# Antibody recognition of a bacterial acyl carrier protein

Target, a bacterial acyl carrier protein: MDRSQIYAKVAAIIANILKINEDTVTLDSSLESLGADSLNRVEFVIELEDAFGIEINDEDAEKLATVGQIVDYIERLVSAKQS

Starting antibody Fv, with heavy and light chains each numbered sequentially: VH: QVQLQQSGPRLVRPSQTLSLTCAISGDSITSSDVYWSWIRQSPSRGLEWLGRTSVNKYGSDDYAVSVKSRITVNPDTSRNQFTLQLNSVTPEDTALYYCARVFDNFFEAYDYIDYWGQGTLVTVSS VL: QSALTQPASVSGSPGQSITISCTGTSSDIRLYLLLSWYQQHPDKAPKVLLYEATKRPSGVSSRFSGSKSGNTASLTISGLQAEDQADYHCSSLDRGRGQVFGGGTKLTVL

Predicted structure:
Amino acid sequence: MDRSQIYAKVAAIIANILKINEDTVTLDSSLESLGADSLNRVEFVIELEDAFGIEINDEDAEKLATVGQIVDYIERLVSAKQS
Amino acid sequence: QVQLQQSGPRLVRPSQTLSLTCAISGDSITSSDVYWSWIRQSPSRGLEWLGRTSVNKYGSDDYAVSVKSRITVNPDTSRNQFTLQLNSVTPEDTALYYCARVFDNFFEAYDYIDYWGQGTLVTVSS
Amino acid sequence: QSALTQPASVSGSPGQSITISCTGTSSDIRLYLLLSWYQQHPDKAPKVLLYEATKRPSGVSSRFSGSKSGNTASLTISGLQAEDQADYHCSSLDRGRGQVFGGGTKLTVL
Repeated sequence: MDRSQIYAKVAAIIANILKINEDTVTLDSSLESLGADSLNRVEFVIELEDAFGIEINDEDAEKLATVGQIVDYIERLVSAKQS
Repeated sequence: QVQLQQSGPRLVRPSQTLSLTCAISGDSITSSDVYWSWIRQSPSRGLEWLGRTSVNKYGSDDYAVSVKSRITVNPDTSRNQFTLQLNSVTPEDTALYYCARVFDNFFEAYDYIDYWGQGTLVTVSS
Repeated sequence: QSALTQPASVSGSPGQSITISCTGTSSDIRLYLLLSWYQQHPDKAPKVLLYEATKRPSGVSSRFSGSKSGNTASLTISGLQAEDQADYHCSSLDRGRGQVFGGGTKLTVL
């Protein structure tokens, strides 16, 4: 799965959880800056795990602020699984 | 010290509107990272969340499905208070009503109700 | 019926440990997010004991502990004291339903 496919899935998940237009999501966006609450953050981590078949530990989840960071993180995990 | 002080009628007749007020001291209704909620309690249904509002978050109002068609929760920044309006009440709306503050920590992904009002027992009866 | 099921009552003697369960009625564990526990003495408003199923706010005794597995959470009170006699409520958030509470558990200290 390439980076643009990862971004598209991440943006769609964010837009669905927050009930916002997908076009408002950029690489510099963060869930907090888009208006998310604590429930939205928990929902987002769960949806990422399901969509990419990964497990995101609590320590890593705390470090994921921007969409770009999230995409980079997922790309590393998905690549490691394929090795 | 944050305190939530409730006021409002104790008896409301069926089909009327129940209106309760929660005055906030020791905090501002515009504080970030909080929601302002109404919860009621009855012997038959226990604790039942009714709805919430926040001044600073777009689309932050949310209401329980069971009352969604009849309820409004309104902030009043000039008086530092928020209100509950529940329209078209029936005897099933008889309960002890609480206002509450919910602290929401986005970064650590948790919330809980950290302050409750004293409770107002409202009876809906002819 | 409540979306969260608690036993109606539990009892214990001073010094014992007791556990109160809170079970979601759905097998979909994603409906039971941000679980919290509240203690309510007679004629008083509830007060938070635990949030995120297991964590204690400042000022809550370490005698209160929590766990969660699947759709079931548990509150354990160790070293039971007379002042622990109260009602105990679990609560969870579900974006589609909002905040939900269990039916409550009356703890009697014998």

Every effect reported here rests on a calculated assessment of a predicted structure, and nothing was measured.

## Step 1. Heavy R52→V

The replacement heavy R52→V, in CDR-H2, was disfavored by the calculation. In the starting design, which served as the first template, the arginine formed a salt bridge with target D37. Valine has neither the charge nor the reach for that pairing, which probably explains the result, although the variant could not be placed reliably on the target.

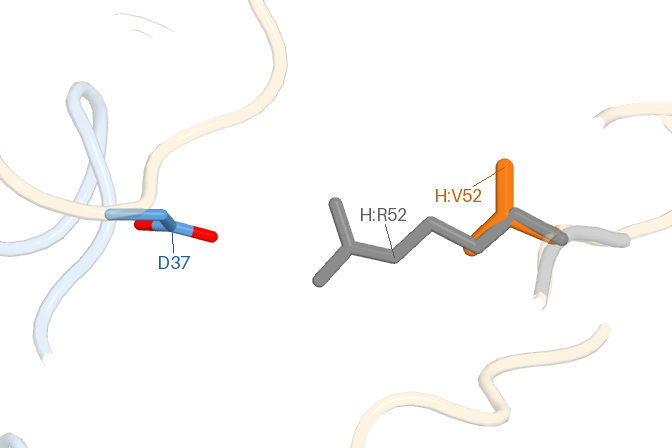
Heavy R52→V overlaid on the template's pose near target D37, with the old side chain gray, the new one orange and target residues blue. The close-ups each come from a single predicted structure, whose polar contacts are dashed; only those that persist from model to model count as bonds in the text.

## Step 2. Heavy D104→W

Heavy D104→W, in CDR-H3, underperformed in silico. The aspartate had rested against target S38, hydrogen-bonding to its backbone and side chain, despite lying near the like charge of target D37. No dependable geometry emerged for tryptophan. Its large ring presumably could not serve in a spot suited to a compact hydrogen-bond acceptor.

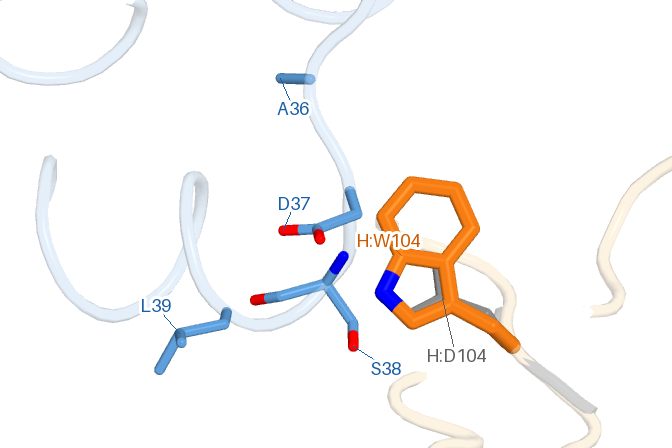
Heavy D104→W overlaid on the template's pose, with target A36, D37, S38 and L39.

## Step 3. Heavy D111→I + light R30→M

The pair heavy D111→I + light R30→M was computed to be about neutral, so the template was kept. In CDR-H3, isoleucine packed against target S38, which the aspartate had only grazed. In CDR-L1, methionine preserved the arginine's contact with target I46 and added target V42. The backbones of heavy N105 and Y110 also gained hydrogen bonds to target S38. These added contacts do not explain why the design stayed level.

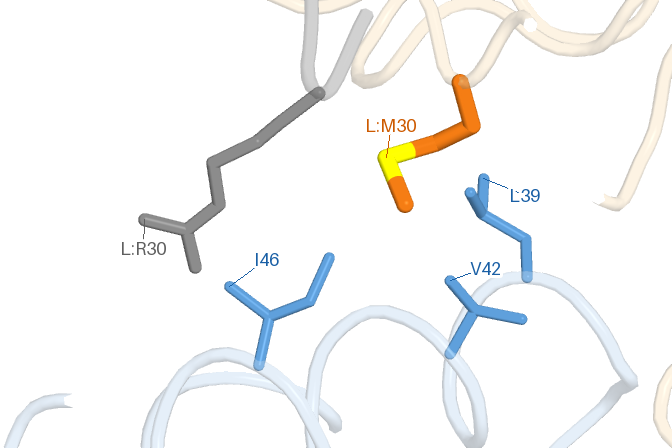
Light R30→M with target L39, V42 and I46, the template overlaid on the variant's pose.

## Step 4. Heavy N105→G + light L33→I

Heavy N105→G + light L33→I was computed to be unfavorable. The CDR-H3 asparagine had brushed target S38, while the CDR-L1 leucine had no consistent target contact. The variant's placement was uncertain. Glycine may have loosened one loop, or the branched isoleucine may have distorted the other, but their effects could not be separated.

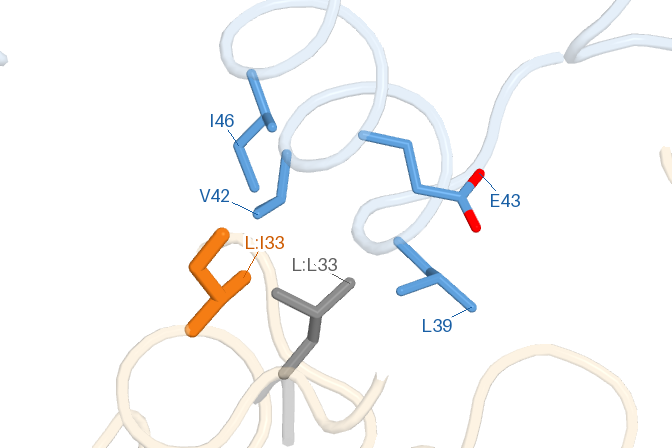
Light L33→I overlaid on the template's pose, with target L39, V42, E43 and I46.

## Step 5. Heavy D111→S

Heavy D111→S was favored by the calculation, and the variant became the template. Serine, like the aspartate before it, made only marginal contact with target S38, so direct contacts offer no explanation. One possibility is that removing a negative charge from CDR-H3 eased its approach to an acidic target without adding bulk.

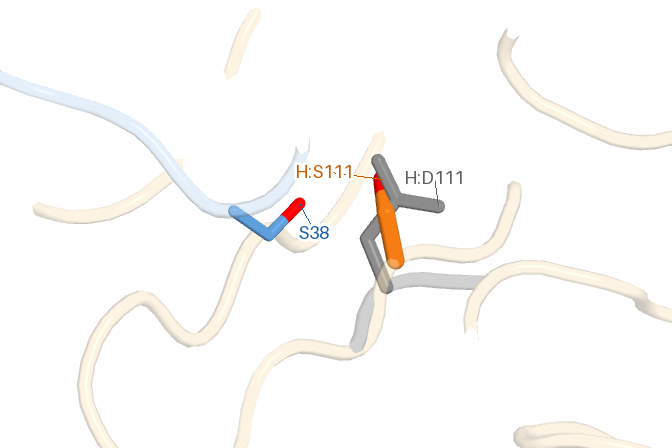
Heavy D111→S beside target S38.

## Step 6. Heavy N105→H

With heavy N105→H, the design underperformed the new template in silico. Both side chains merely skimmed target S38, leaving the difference unexplained by contacts. Since glycine here had also been part of a disfavored variant, asparagine may help to shape the loop between heavy D104 and F106.

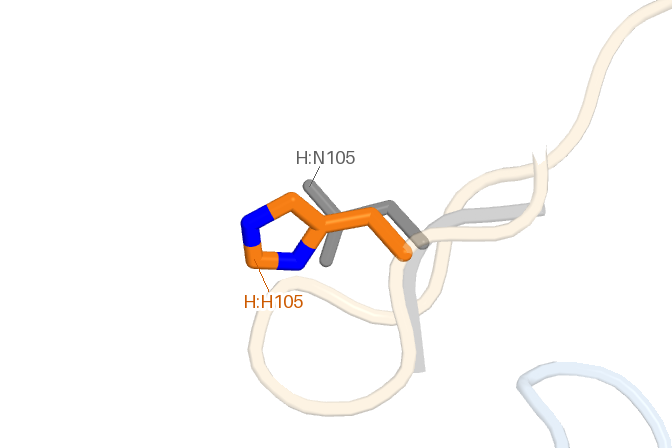
Heavy N105→H, with no target residue near enough to be drawn.

## Step 7. Heavy D104→N

Heavy D104→N was strongly disfavored by the calculation. The template's aspartate lay against target D37 and S38 and hydrogen-bonded to the serine's backbone and hydroxyl, whereas the variant had no well-defined binding mode. Asparagine is nearly the same size and would remove the repulsion from target D37, but its amide is a weaker acceptor. The carboxylate's hydrogen bonds therefore seemed to outweigh the cost of the neighboring charge.

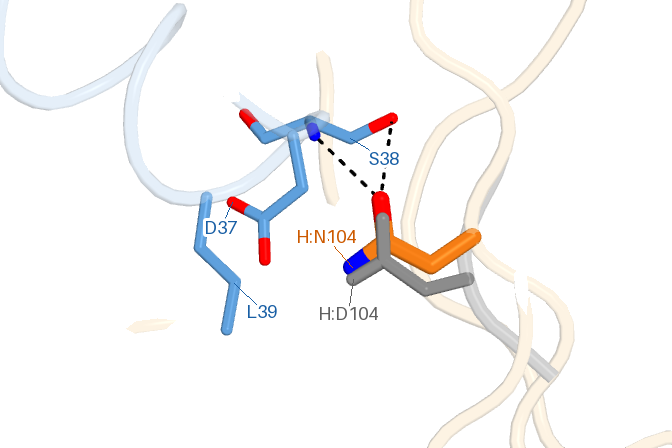
Heavy D104→N with target D37, S38 and L39.

## Step 8. Heavy D104→T

Heavy D104→T was computed to be highly unfavorable. The prediction could not settle on an arrangement to replace the aspartate's hold on target S38. Threonine can form hydrogen bonds, but a hydroxyl on a short, branched side chain is probably a poor substitute for a carboxylate. Polarity alone appeared insufficient here.

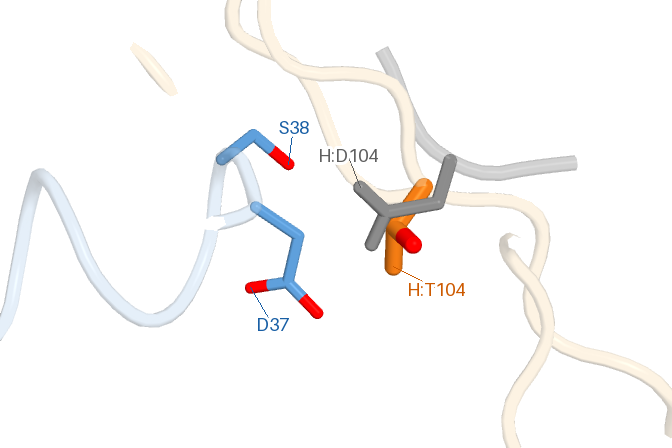
Heavy D104→T with target D37 and S38.

## Step 9. Heavy F106→K

The CDR-H3 replacement heavy F106→K underperformed in silico. Phenylalanine had nestled among target L31, E32, A36, D37 and R41, and the lysine variant yielded no trustworthy complex. Although several of those residues are charged, their backbones and aliphatic portions can cradle a flat ring. A flexible cation apparently could not make up for that packing, even with acids nearby.

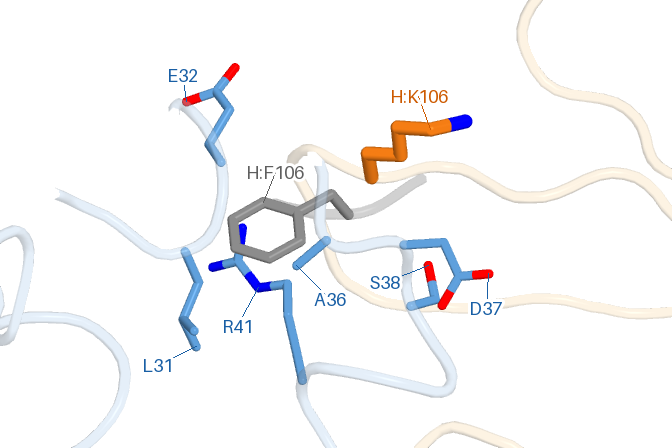
Heavy F106→K amid target L31, E32, A36, D37, S38 and R41.

## Step 10. Heavy F106→D

For heavy F106→D, the computed effect was severely unfavorable. Again, the variant's position on the target was unresolved. Aspartate would give up the ring's broad packing surface and bring a negative charge close to target E32 and D37. That combination may be why it fared worse than lysine, despite the presence of target R41.

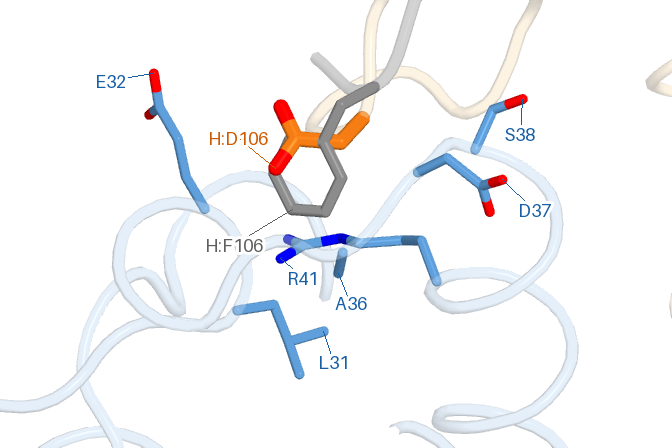
Heavy F106→D amid target L31, E32, A36, D37, S38 and R41.

## Step 11. Heavy R52→H + heavy D104→N

Heavy R52→H + heavy D104→N underperformed by a wide margin in silico. The pair altered both the salt-bridge partner of target D37 and the hydrogen-bond partner of target S38, and no reliable structure resulted. Histidine, shorter than arginine and mostly neutral, was unlikely to sustain the bridge. Its share of the loss is unknown, however, because heavy D104→N alone had been strongly disfavored.

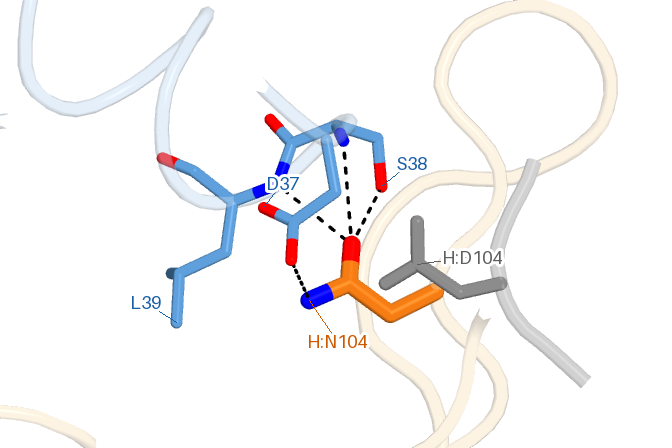
Heavy D104→N in the paired variant, with target D37, S38 and L39.

## Step 12. Heavy S111→Y + light L93→Y

The combination heavy S111→Y + light L93→Y was sharply disfavored by the calculation. The serine had just reached target S38, and the CDR-L3 leucine had made a hydrophobic contact with target L39. The tyrosines' contacts could not be assigned with confidence. Either ring might have crowded this stretch of target helix, but neither replacement was tested alone.

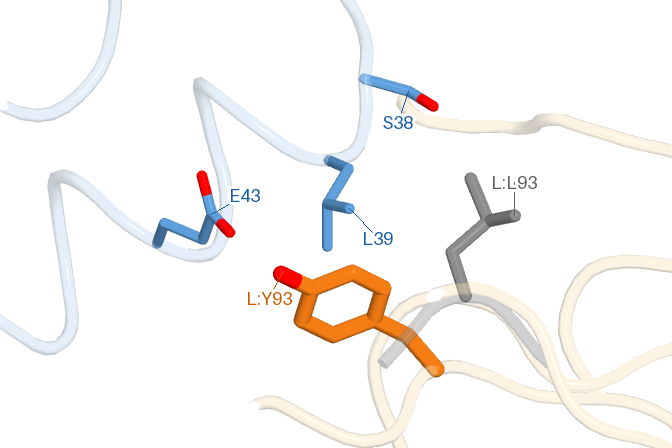
Light L93→Y overlaid on the template's pose, with target S38, L39 and E43.

## Step 13. Heavy Y110→T + light L33→Q

Heavy Y110→T + light L33→Q outperformed the template in silico, and both replacements were carried forward. In CDR-H3, threonine retained the tyrosine's faint contact with target S38. In CDR-L1, glutamine lightly touched target V42 and D58, where leucine had found no regular partner. A polar amide may suit this partly charged edge, but such slight contacts cannot show which replacement mattered.

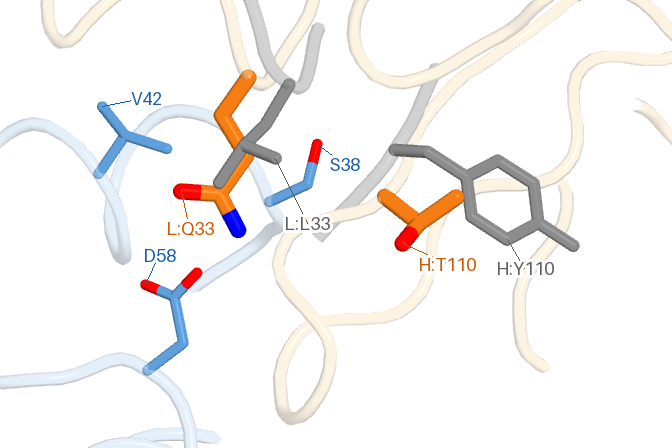
Light L33→Q + heavy Y110→T with target S38, V42 and D58.

## Step 14. Heavy K57→R

Heavy K57→R, in CDR-H2, was computed to be favorable and entered the template. Lysine had made no persistent contact, whereas arginine lay against target D37, the salt-bridge partner of heavy R52. Because the charge was unchanged, the benefit plausibly came from the reach and broad, flat surface of the guanidinium group. The new contact was modelled as packing, without an additional salt bridge.

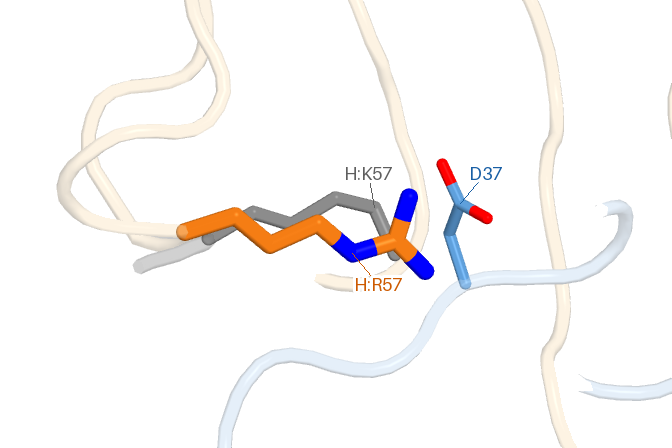
Heavy K57→R beside target D37.

## Step 15. Heavy F107→L + heavy E108→T

The CDR-H3 pair heavy F107→L + heavy E108→T was favored by the calculation and was retained. Leucine kept the backbone hydrogen bond to target R41 and the packing against target A65, but lost phenylalanine's contact with target E32. Threonine, like glutamate, only grazed target R41 and E62.

Elsewhere, light R30 gained a hydrogen bond to the backbone of target I56. The backbone hydrogen bond from heavy F106 to target R41 disappeared, as did the contact between light L31 and target I46. Removing an acid near target E62 may have helped, as may a small shift in fit, but the gain cannot be assigned to either replacement.

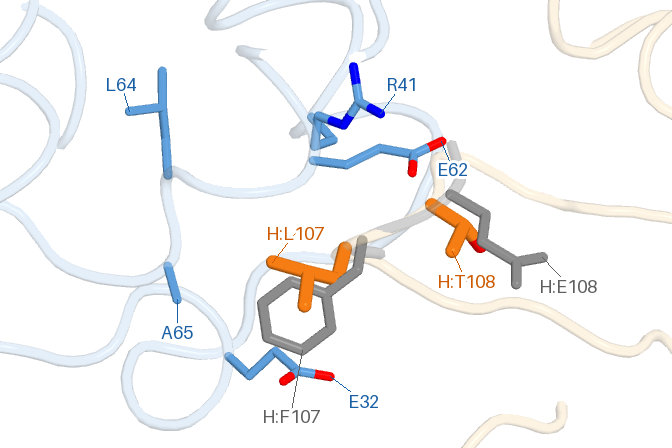
Heavy F107→L + heavy E108→T with target E32, R41, E62, L64 and A65.

## The resulting design

The best design was the template left by step 15, which far outperformed the starting antibody in silico and had a confidently predicted interface. It carried heavy K57→R + F107→L + E108→T + Y110→T + D111→S, together with light L33→Q.

Final sequence: VH: QVQLQQSGPRLVRPSQTLSLTCAISGDSITSSDVYWSWIRQSPSRGLEWLGRTSVNRYGSDDYAVSVKSRITVNPDTSRNQFTLQLNSVTPEDTALYYCARVFDNFLTATSYIDYWGQGTLVTVSS VL: QSALTQPASVSGSPGQSITISCTGTSSDIRLYQLLSWYQQHPDKAPKVLLYEATKRPSGVSSRFSGSKSGNTASLTISGLQAEDQADYHCSSLDRGRGQVFGGGTKLTVL

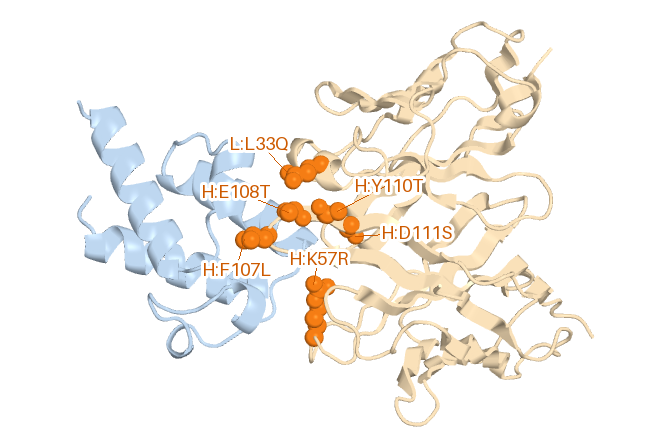
The whole final complex, with the target pale blue, the antibody pale orange and the side chains that differ from the start as orange spheres.

## What the predictions favored

The heavy chain's predicted hold centered on target D37, S38 and R41. Around target D37, the calculations favored arginine at heavy 52 for a salt bridge and at heavy 57 for packing, with heavy Y35 supplying a hydrogen bond. Target S38 was best served by aspartate at heavy 104, for which even asparagine was no substitute. At heavy 106, a phenyl ring lying among target L31, E32, A36, D37, R41 and F44 was preferred to either charge. Heavy 107 bonded to target R41 through its backbone, with either leucine or phenylalanine.

In the final model, the light chain covered a hydrophobic patch and paired with the acids around it. Light L34 and L93 met target L39. Light R30 lay across target V45 and I46 while bridging to target E49 and D58, and light R95 bridged to target E43 and E47. These roles suggest leucines on the patch and arginines at its rim, although none was isolated by a single replacement.

At the margins, the favored designs had small, neutral, polar residues at heavy 108, 110 and 111 and glutamine at light 33, of which only heavy S111 was tested alone. The predictions argued against replacing heavy R52, D104, N105 or F106, and against placing bulky rings at heavy 111 and light 93 together. Overall, they favored shedding acids that scarcely met this acidic target while keeping the one that made specific hydrogen bonds.